# Nanobody variants against an HTH cro/C1-type protein

The target was a bacterial HTH cro/C1-type domain-containing protein.

Target sequence: MLNRVKLFRIEKNLSQKKLAELVGVTRQTIGLIEKGQYNPTLHLCLQICYQLDKTLDQVFWIDQSEARKVEKS

Starting nanobody, numbered sequentially along the chain: QVQLVESGGGLVQPGGSLRLSCVASGFTDSDDSYILMGWFRQAPGKEREGLSRIIEVGGGYTSYSDSVKGRFTISRDNAKNTVYLQMNSLKPEDTAVYYCARIDIEADEEEPYYYWGQGTQVTVSS

A model of the two together, with the target as the first chain:
């Protein structure tokens, strides 16, 4: 899932390790989210947004074409 | 080995313009590191103040402090490893030493690390 987590994490001067600690996941999970290779639960998306002082649509907005894709295609 | 060198400072009248340059050398980047560059300033007796940042993620992103938004523009020439600060509509309160910074945020580190240039003096006086 495409997102702006990396951009806003860097703007807040947060490492992947620090963000992972704040939201209760591994650093590797943050890395996969940033690369668009992991689909976080809504709850995790909200936790990330709260840490970045952003809304869901600022961080996790995707186009309709991306939303229709089958994950293993 | 790593080095940031600012230039372009000087004396200018209120309402004038200056363009600062910052040349970066000796830095090595990886897939998990992005160049995050910024401009800061410090007036005598005051704390160092962040002015603008440029971030190479998702096609580029720039941000500005309220004190300079609309008057200053950060830009970058990656072929020259150079970051610029175009300063327009300068005011006497813009008088300070201006510093270029590179901010490294390593994936496994808790805190960012800052590399600073030596600074360039900007003086705005009537």
């Amino acid at each position: 899932m495409l997102n702006r987590v990396k951009l806003f994490r860097i703007e807040k001067n947060l490492s992947q390790k620090k963000l992972a600690e704040l939201v209760g996941v591994t650093r590797q999970t943050i890395g996969l989210i940033e690369k668009g290779q992991y689909n976080p639960t809504l709850h995790l998306c909200l936790q990330i947004c709260y840490q970045l002082d952003k809304t869901l649509d600022q961080v996790f907005w995707i186009d309709q074409s991306e939303a229709r894709k089958v994950e293993k295609s | 080995q790593v080095q940031l060198v600012e230039s372009g400072g000087g004396l200018v009248q209120p309402g004038g313009s200056l363009r600062l340059s910052c040349v970066a050398s000796g830095f090595t980047d990886s897939d998990d590191s992005y160049i995050l560059m910024g401009w800061f300033r410090q007036a005598p007796g005051k704390e160092r103040e962040g002015l603008s940042r440029i971030i190479e993620v998702g096609g580029g992103y720039t941000s500005y402090s309220d004190s300079v938004k609309g008057r200053f523009t950060i830009s970058r020439d990656n072929a020259k490893n150079t970051v610029y600060l175009q300063m327009n509509s300068l005011k006497p309160e813009d008088t300070a030493v201006y510093y270029c910074a590179r901010i490294d945020i390593e994936a496994d580190e808790e805190e960012p690390y800052y590399y600073w240039g030596q600074g360039t003096q900007v003086t705005v006086s009537s």

All structures and effects on binding described here were computed, not measured.

## Trial 1: p.Ile105Trp/p.Glu110Asp/p.Pro112Ser

These three CDR3 swaps ranked far worse than the start. Binder Ile105 had rested against target Ile10, Asn13 and Ser15, Glu110 had paired with target Lys17, and Pro112 had grazed target Asn13. The variant could not be placed reliably. A bulky indole may not have fitted the isoleucine's space, but that swap was never tried alone.

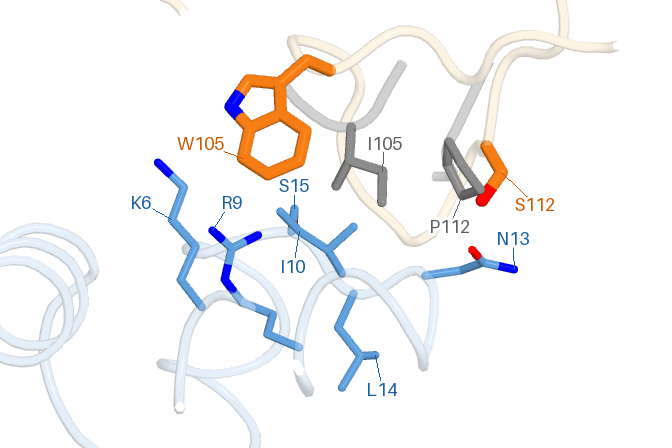
The p.Ile105Trp/p.Pro112Ser swaps overlaid on the earlier pose, with old side chains gray, new ones orange and target residues, including Ile10, Asn13 and Ser15, blue. In every panel, a dashed line is a polar contact in that particular model; only those that persist from model to model count as bonds in the text.

## Trial 2: p.Asp32Arg/p.Arg53Ser

This pair made a far poorer predicted binder than the start. In CDR1, Asp32 had only brushed target Lys6, whereas CDR2 Arg53 had hydrogen-bonded to target Asn13 and the backbone of Glu11. No dependable complex emerged. Serine may have been too short for those bonds, or the new arginine may have repelled target Lys6.

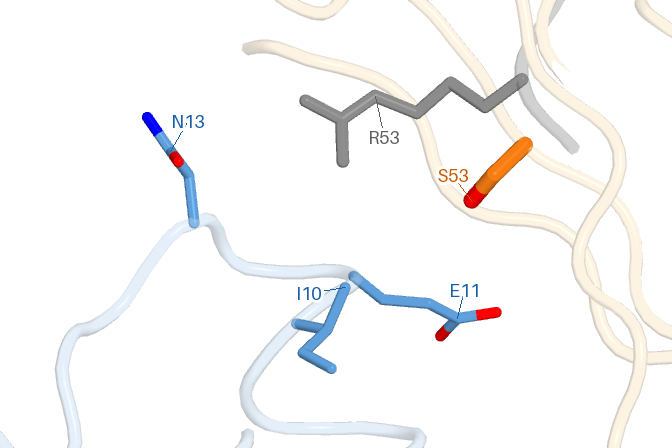
The p.Arg53Ser swap beside target Ile10, Glu11 and Asn13.

## Trial 3: p.Glu110Asp

On its own, p.Glu110Asp ranked better than the start and was carried forward. Both acids at this CDR3 position formed a salt bridge with target Lys17 and lay near the like charge of target Glu21. Aspartate is one methylene shorter, but the unchanged contacts did not explain the gain.

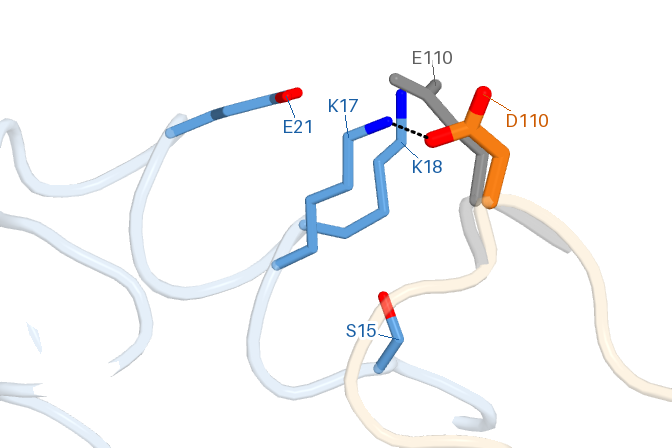
The p.Glu110Asp swap with target Lys17, Lys18 and Glu21.

## Trial 4: p.Tyr34Asp

The calculation favored p.Tyr34Asp, which joined Asp110 in the best design so far. The CDR1 tyrosine had leaned on target Ile10. Aspartate kept that contact and added salt bridges to target Lys6 and Arg9, so an acid probably suited this basic patch better than a ring did. Elsewhere, binder Val57 gained contact with target Leu7, and binder Arg53 lost a hydrogen bond to the backbone of target Ile10.

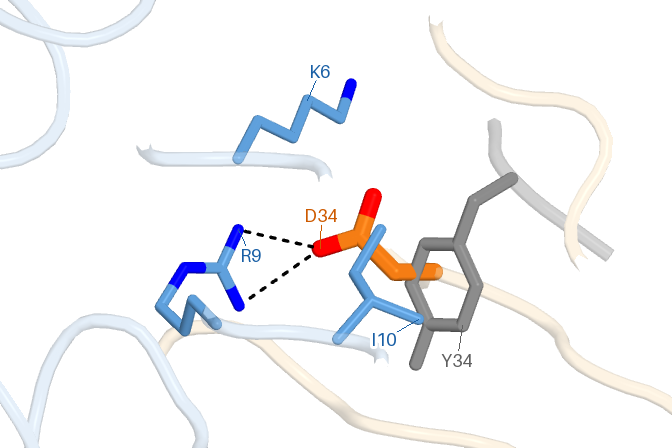
The p.Tyr34Asp swap near target Lys6, Arg9 and Ile10, with the old binder overlaid on the new pose.

## Trial 5: p.Ile55Val/p.Tyr61Lys

Together, these CDR2 swaps were strongly disfavored relative to the best design so far. Both original residues had covered a target helix, Ile55 lying against its Leu7, Ile10 and Glu11, and Tyr61 against its Leu7, Phe8 and Glu11. The variant had no trustworthy pose. Trimming one side chain and charging the other plausibly spoiled the fit to this largely nonpolar surface.

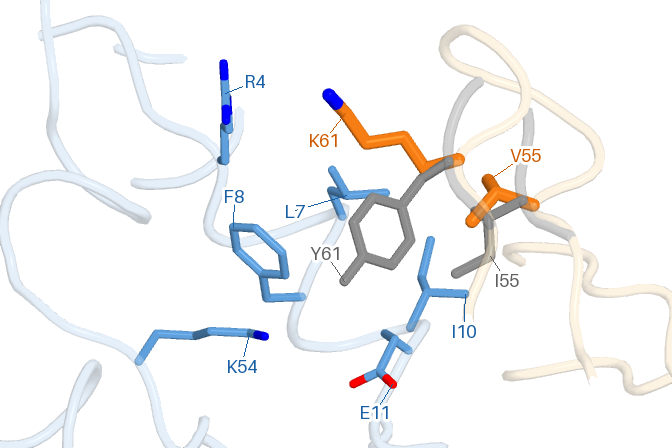
The p.Ile55Val/p.Tyr61Lys swaps overlaid on the earlier pose, near target Leu7, Phe8, Ile10 and Glu11.

## Trial 6: p.Ile55Leu/p.Ala107Gly/p.Asp110Arg

This combination ranked far worse, and its placement was uncertain. Binder Ile55 had sat on the helix around target Leu7, Ala107 had touched target Gln16 and shared a backbone hydrogen bond with target Lys17, and Asp110 had paired with that lysine. Putting arginine beside a lysine was one possible cause, as were altered branching at 55 and a looser CDR3.

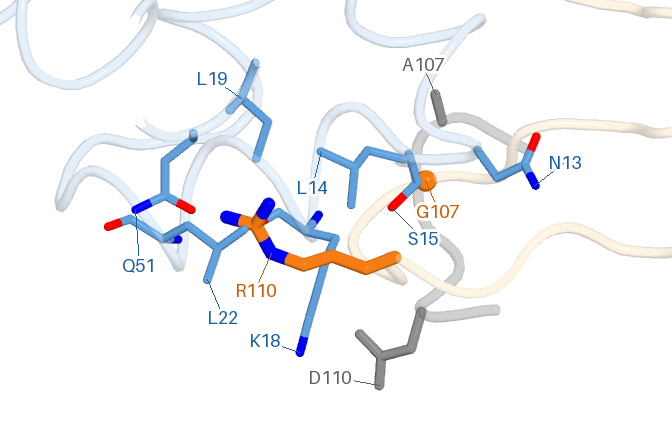
The p.Ala107Gly/p.Asp110Arg swaps overlaid on the earlier pose, with target Asn13, Leu14, Ser15 and Lys18.

## Trial 7: p.Leu36Tyr/p.Tyr61Phe/p.Tyr114Asn

These swaps, one in each CDR, were predicted to destabilize the complex greatly. Beforehand, binder Leu36 had contacted target Ile10, Tyr61 had covered target Leu7, Phe8 and Glu11, and Tyr114 had hydrogen-bonded to target Asn13. Without a reliable model of the variant, possible crowding at 36 could not be separated from the loss of either tyrosine.

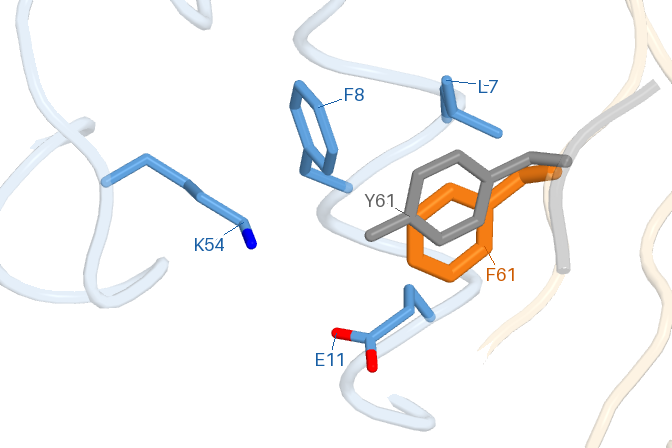
The p.Tyr61Phe swap overlaid on the earlier pose, beside target Leu7, Phe8 and Glu11.

## Trial 8: p.Gly60Ser/p.Glu106Pro

This pair gave a better predicted binder, and both swaps were kept. CDR2 position 60 made no lasting target contact with either residue, and CDR3 position 106 only skimmed target Ser15 before and after. The contacts thus offered no explanation. Both swaps restrict backbone freedom, so they may have steadied the loops.

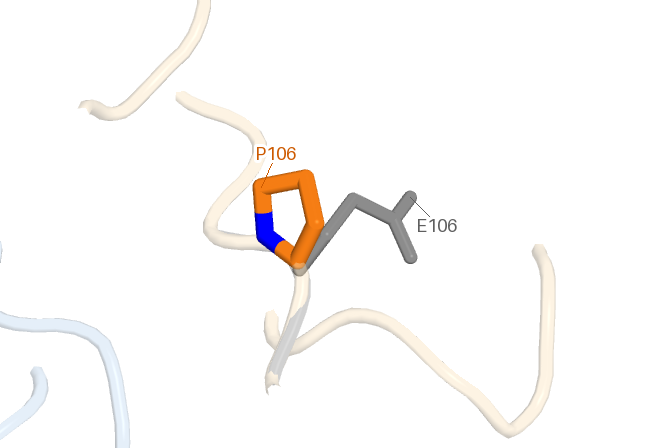
The p.Glu106Pro swap, with no target residue near enough to be drawn.

## Trial 9: p.Asp110Thr

With p.Asp110Thr, the design ranked about level with the best design so far, so aspartate stayed. Threonine gave up the salt bridge to target Lys17, but it packed against target Lys17 and Lys18 and no longer put a negative charge near target Glu21. These effects may have roughly cancelled, suggesting that the salt bridge was dispensable.

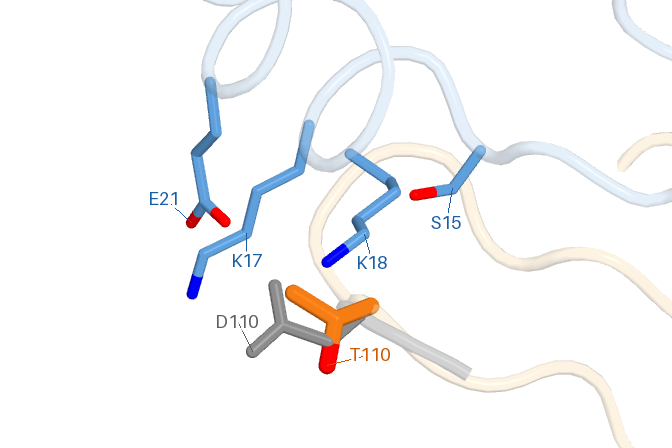
The p.Asp110Thr swap with target Lys17, Lys18 and Glu21.

## Trial 10: p.Leu36Ala/p.Arg53Gln/p.Asp108Tyr

These three swaps were predicted to stabilize the complex, and all were carried forward. Where binder Leu36 had packed against target Ile10, alanine only grazed it and target Asn13. Gln53 preserved arginine's hydrogen bonds to target Asn13 and the Glu11 backbone, so those bonds needed no positive charge.

In CDR3, Tyr108 still lay against target Arg27, with a hydrogen bond replacing aspartate's salt bridge. A phenol can offer arginine both a flat surface and an acceptor. Binder Ile105 also gained contact with target Leu14. No single swap could be credited.

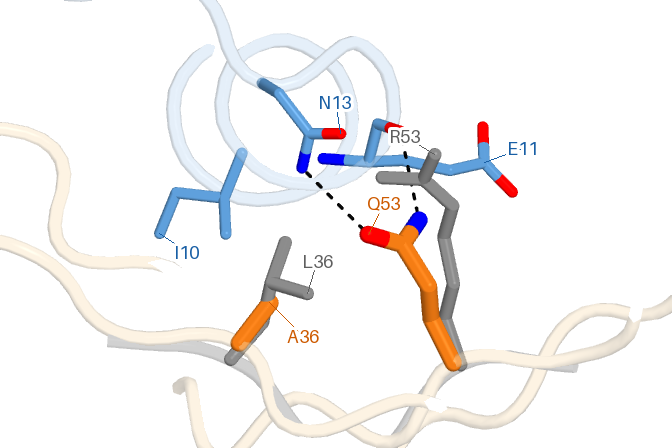
The p.Leu36Ala/p.Arg53Gln swaps beside target Ile10, Glu11 and Asn13.

## Trial 11: p.Pro106Glu/p.Ala107Gly/p.Glu109Tyr

This CDR3 variant ranked worse than the best design so far. Gly107 kept the backbone hydrogen bond with target Lys17 but lost alanine's packing against target Gln16. Position 106 still brushed target Ser15, and the backbone at 109 still bonded to it. Binder Val57 gained contact with target Leu7, while Ile105 parted from target Leu14 and Tyr114 lost its bond to target Asn13. A more flexible loop may have contributed.

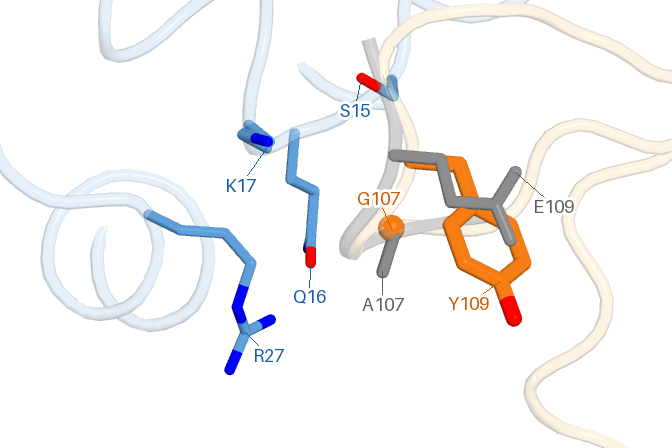
The p.Ala107Gly/p.Glu109Tyr swaps with target Ser15, Gln16, Lys17 and Arg27.

## Trial 12: p.Tyr108Trp/p.Tyr114Gln

The calculation strongly disfavored replacing these two CDR3 tyrosines and found no convincing pose. Tyr108 had packed against and hydrogen-bonded to target Arg27, and Tyr114 had bonded to target Asn13. Tryptophan lacks the hydroxyl and glutamine has less reach, so the loop may have lost two anchors at once.

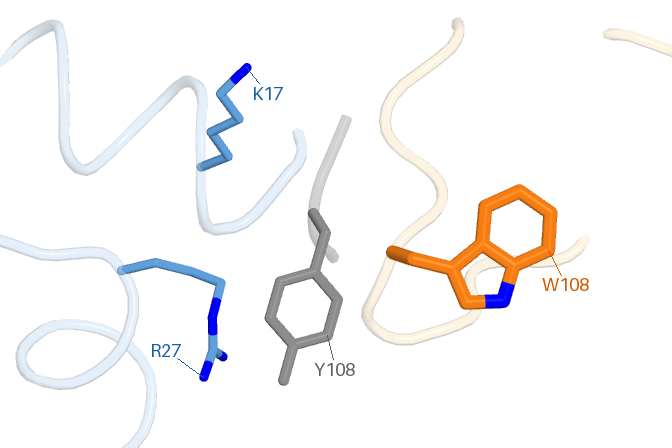
The p.Tyr108Trp swap overlaid on the earlier pose, near target Lys17 and Arg27.

## Trial 13: p.Asp34Ser/p.Tyr108Val/p.Glu109Met

These swaps produced a poorer predicted binder. Binder Ser34 still touched target Ile10, but a hydrogen bond to target Arg9 replaced the salt bridges to target Lys6 and Arg9. Val108 met target Arg27 without a hydrogen bond, Met109 kept the backbone bond to target Ser15, and Tyr114 lost its bond to target Asn13. Weaker polar pairing was a likely cause, though no swap was isolated.

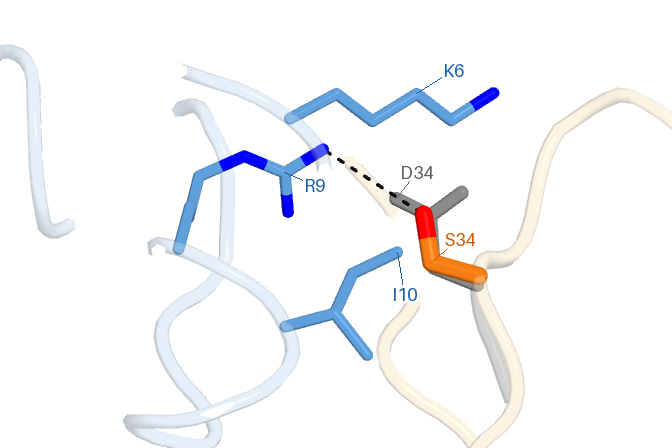
The p.Asp34Ser swap beside target Lys6, Arg9 and Ile10.

## Trial 14: p.Asp34Glu

Lengthening the CDR1 acid with p.Asp34Glu was predicted to destabilize the complex. Glutamate packed against target Lys6 and Ile10 and kept the salt bridge to that lysine, but not the one to target Arg9. Binder Ile55 also lost contact with target Leu7, and Tyr108 its hydrogen bond to target Arg27. Charge alone seemed insufficient, with the shorter aspartate better placed to engage both basic residues.

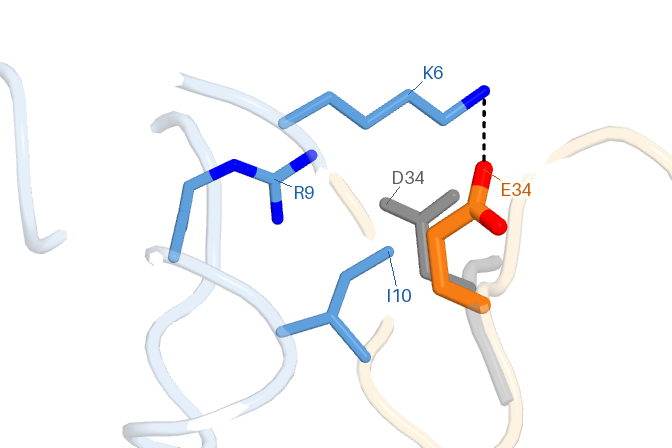
The p.Asp34Glu swap with target Lys6, Arg9 and Ile10.

## Trial 15: p.Pro106Gly/p.Tyr108Trp

This CDR3 pair ranked worse. Gly106 skimmed target Ser15 as proline had, and Trp108 lay against target Arg27 without tyrosine's hydrogen bond. Binder Asp110 lost its packing against target Lys17, and Tyr114 its bond to target Asn13. The missing hydroxyl, a slacker backbone or both could have been responsible.

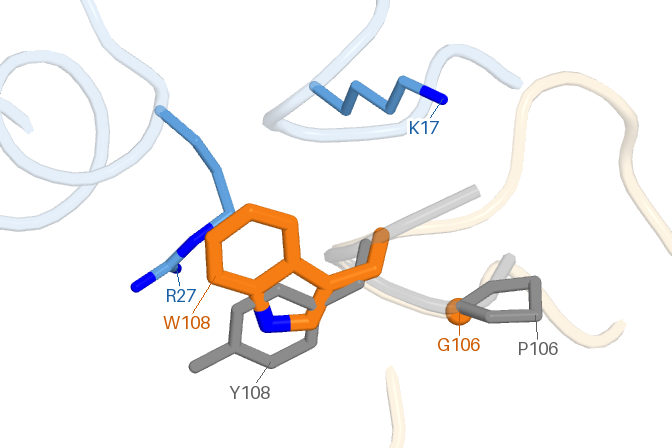
The p.Pro106Gly/p.Tyr108Trp swaps near target Lys17 and Arg27.

## Trial 16: p.Val57Tyr/p.Tyr61Leu/p.Asp110Gln

With these swaps, the nanobody was a far poorer predicted binder. In CDR2, Tyr57 kept valine's contact with target Lys6 and added target Leu7. Leu61 reached only that leucine, losing tyrosine's packing against target Phe8 and Glu11 and its hydrogen bond to the latter. Binder Gln110 still touched target Lys17 but traded the salt bridge for a hydrogen bond to target Glu21.

Binder Ile105 also left target Leu14, and Tyr108 and Tyr114 lost their hydrogen bonds to the target. Reduced coverage at 61 was a plausible but unproven contributor.

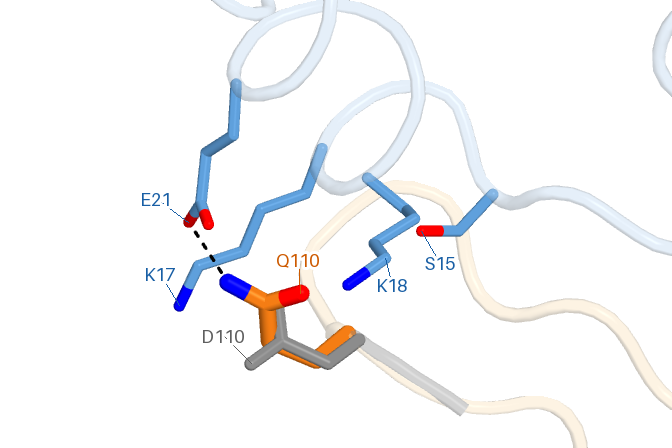
The p.Asp110Gln swap with target Lys17, Lys18 and Glu21.

## Trial 17: p.Glu109Tyr

Alone, p.Glu109Tyr was disfavored by the calculation. This CDR3 position bonded to target Ser15 through its backbone with either side chain, so its own contacts did not explain the result. Neighboring binder Tyr108 lost its hydrogen bond to target Arg27, hinting at an indirect effect on the loop.

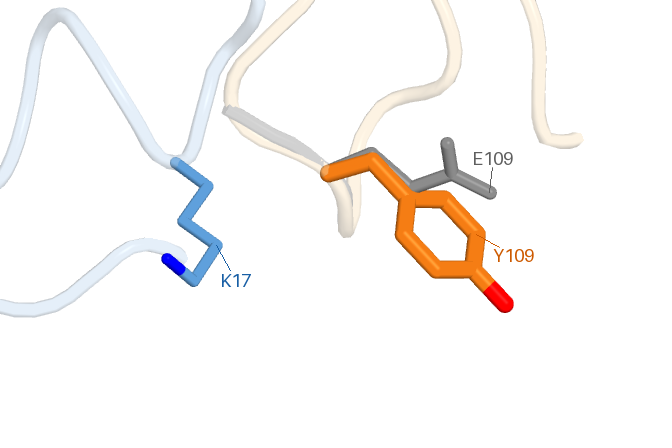
The p.Glu109Tyr swap near target Lys17.

## The final design and what the predictions favored

The best design overall came from trial 10 and carried p.Tyr34Asp/p.Leu36Ala/p.Arg53Gln/p.Gly60Ser/p.Glu106Pro/p.Asp108Tyr/p.Glu110Asp. It ranked far better than the start, and its interface was predicted with confidence.

Final sequence: QVQLVESGGGLVQPGGSLRLSCVASGFTDSDDSDIAMGWFRQAPGKEREGLSQIIEVGGSYTSYSDSVKGRFTISRDNAKNTVYLQMNSLKPEDTAVYYCARIDIPAYEDEPYYYWGQGTQVTVSS

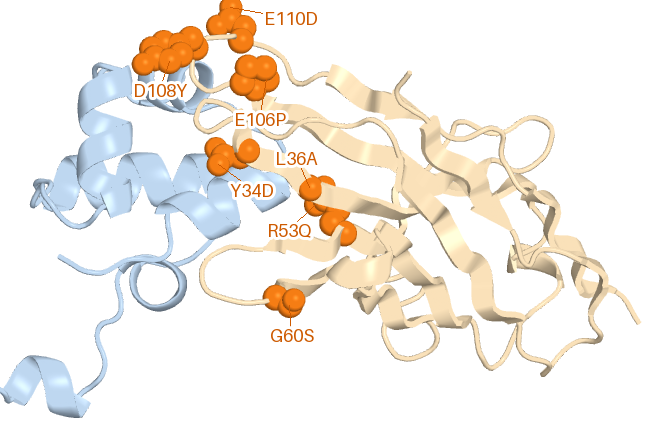
The whole final complex, with the target pale blue, the binder pale orange and side chains that differ from the start as orange spheres.

Along the target helix spanning Lys6 to Glu11, the predictions favored a short acid at binder position 34, paired with target Lys6 and Arg9. Binder Ile55, Val57 and the aromatic Tyr61 supplied the packing. Position 53 appeared to need a polar side chain long enough to reach target Asn13 and the Glu11 backbone, as glutamine and arginine both did.

In CDR3, the favored arrangement placed aliphatic Ile105 against the target's Asn13 to Ser15 loop and small Ala107 against target Gln16, with backbone hydrogen bonds to target Ser15 and Lys17. Binder tyrosines at 108 and 114 bonded to target Arg27 and Asn13, respectively. At binder position 110, aspartate ranked above glutamate, and threonine did about as well as aspartate. Binder Ser60 and Pro106 were favored as a pair.

The clearest swaps to avoid, each disfavored alone, were glutamate at 34 and tyrosine at 109. Evidence from combined swaps only also argued against tryptophan at 105 or 108, glycine at 106 or 107, arginine at 110, and replacing binder Ile55, Tyr61 or Tyr114.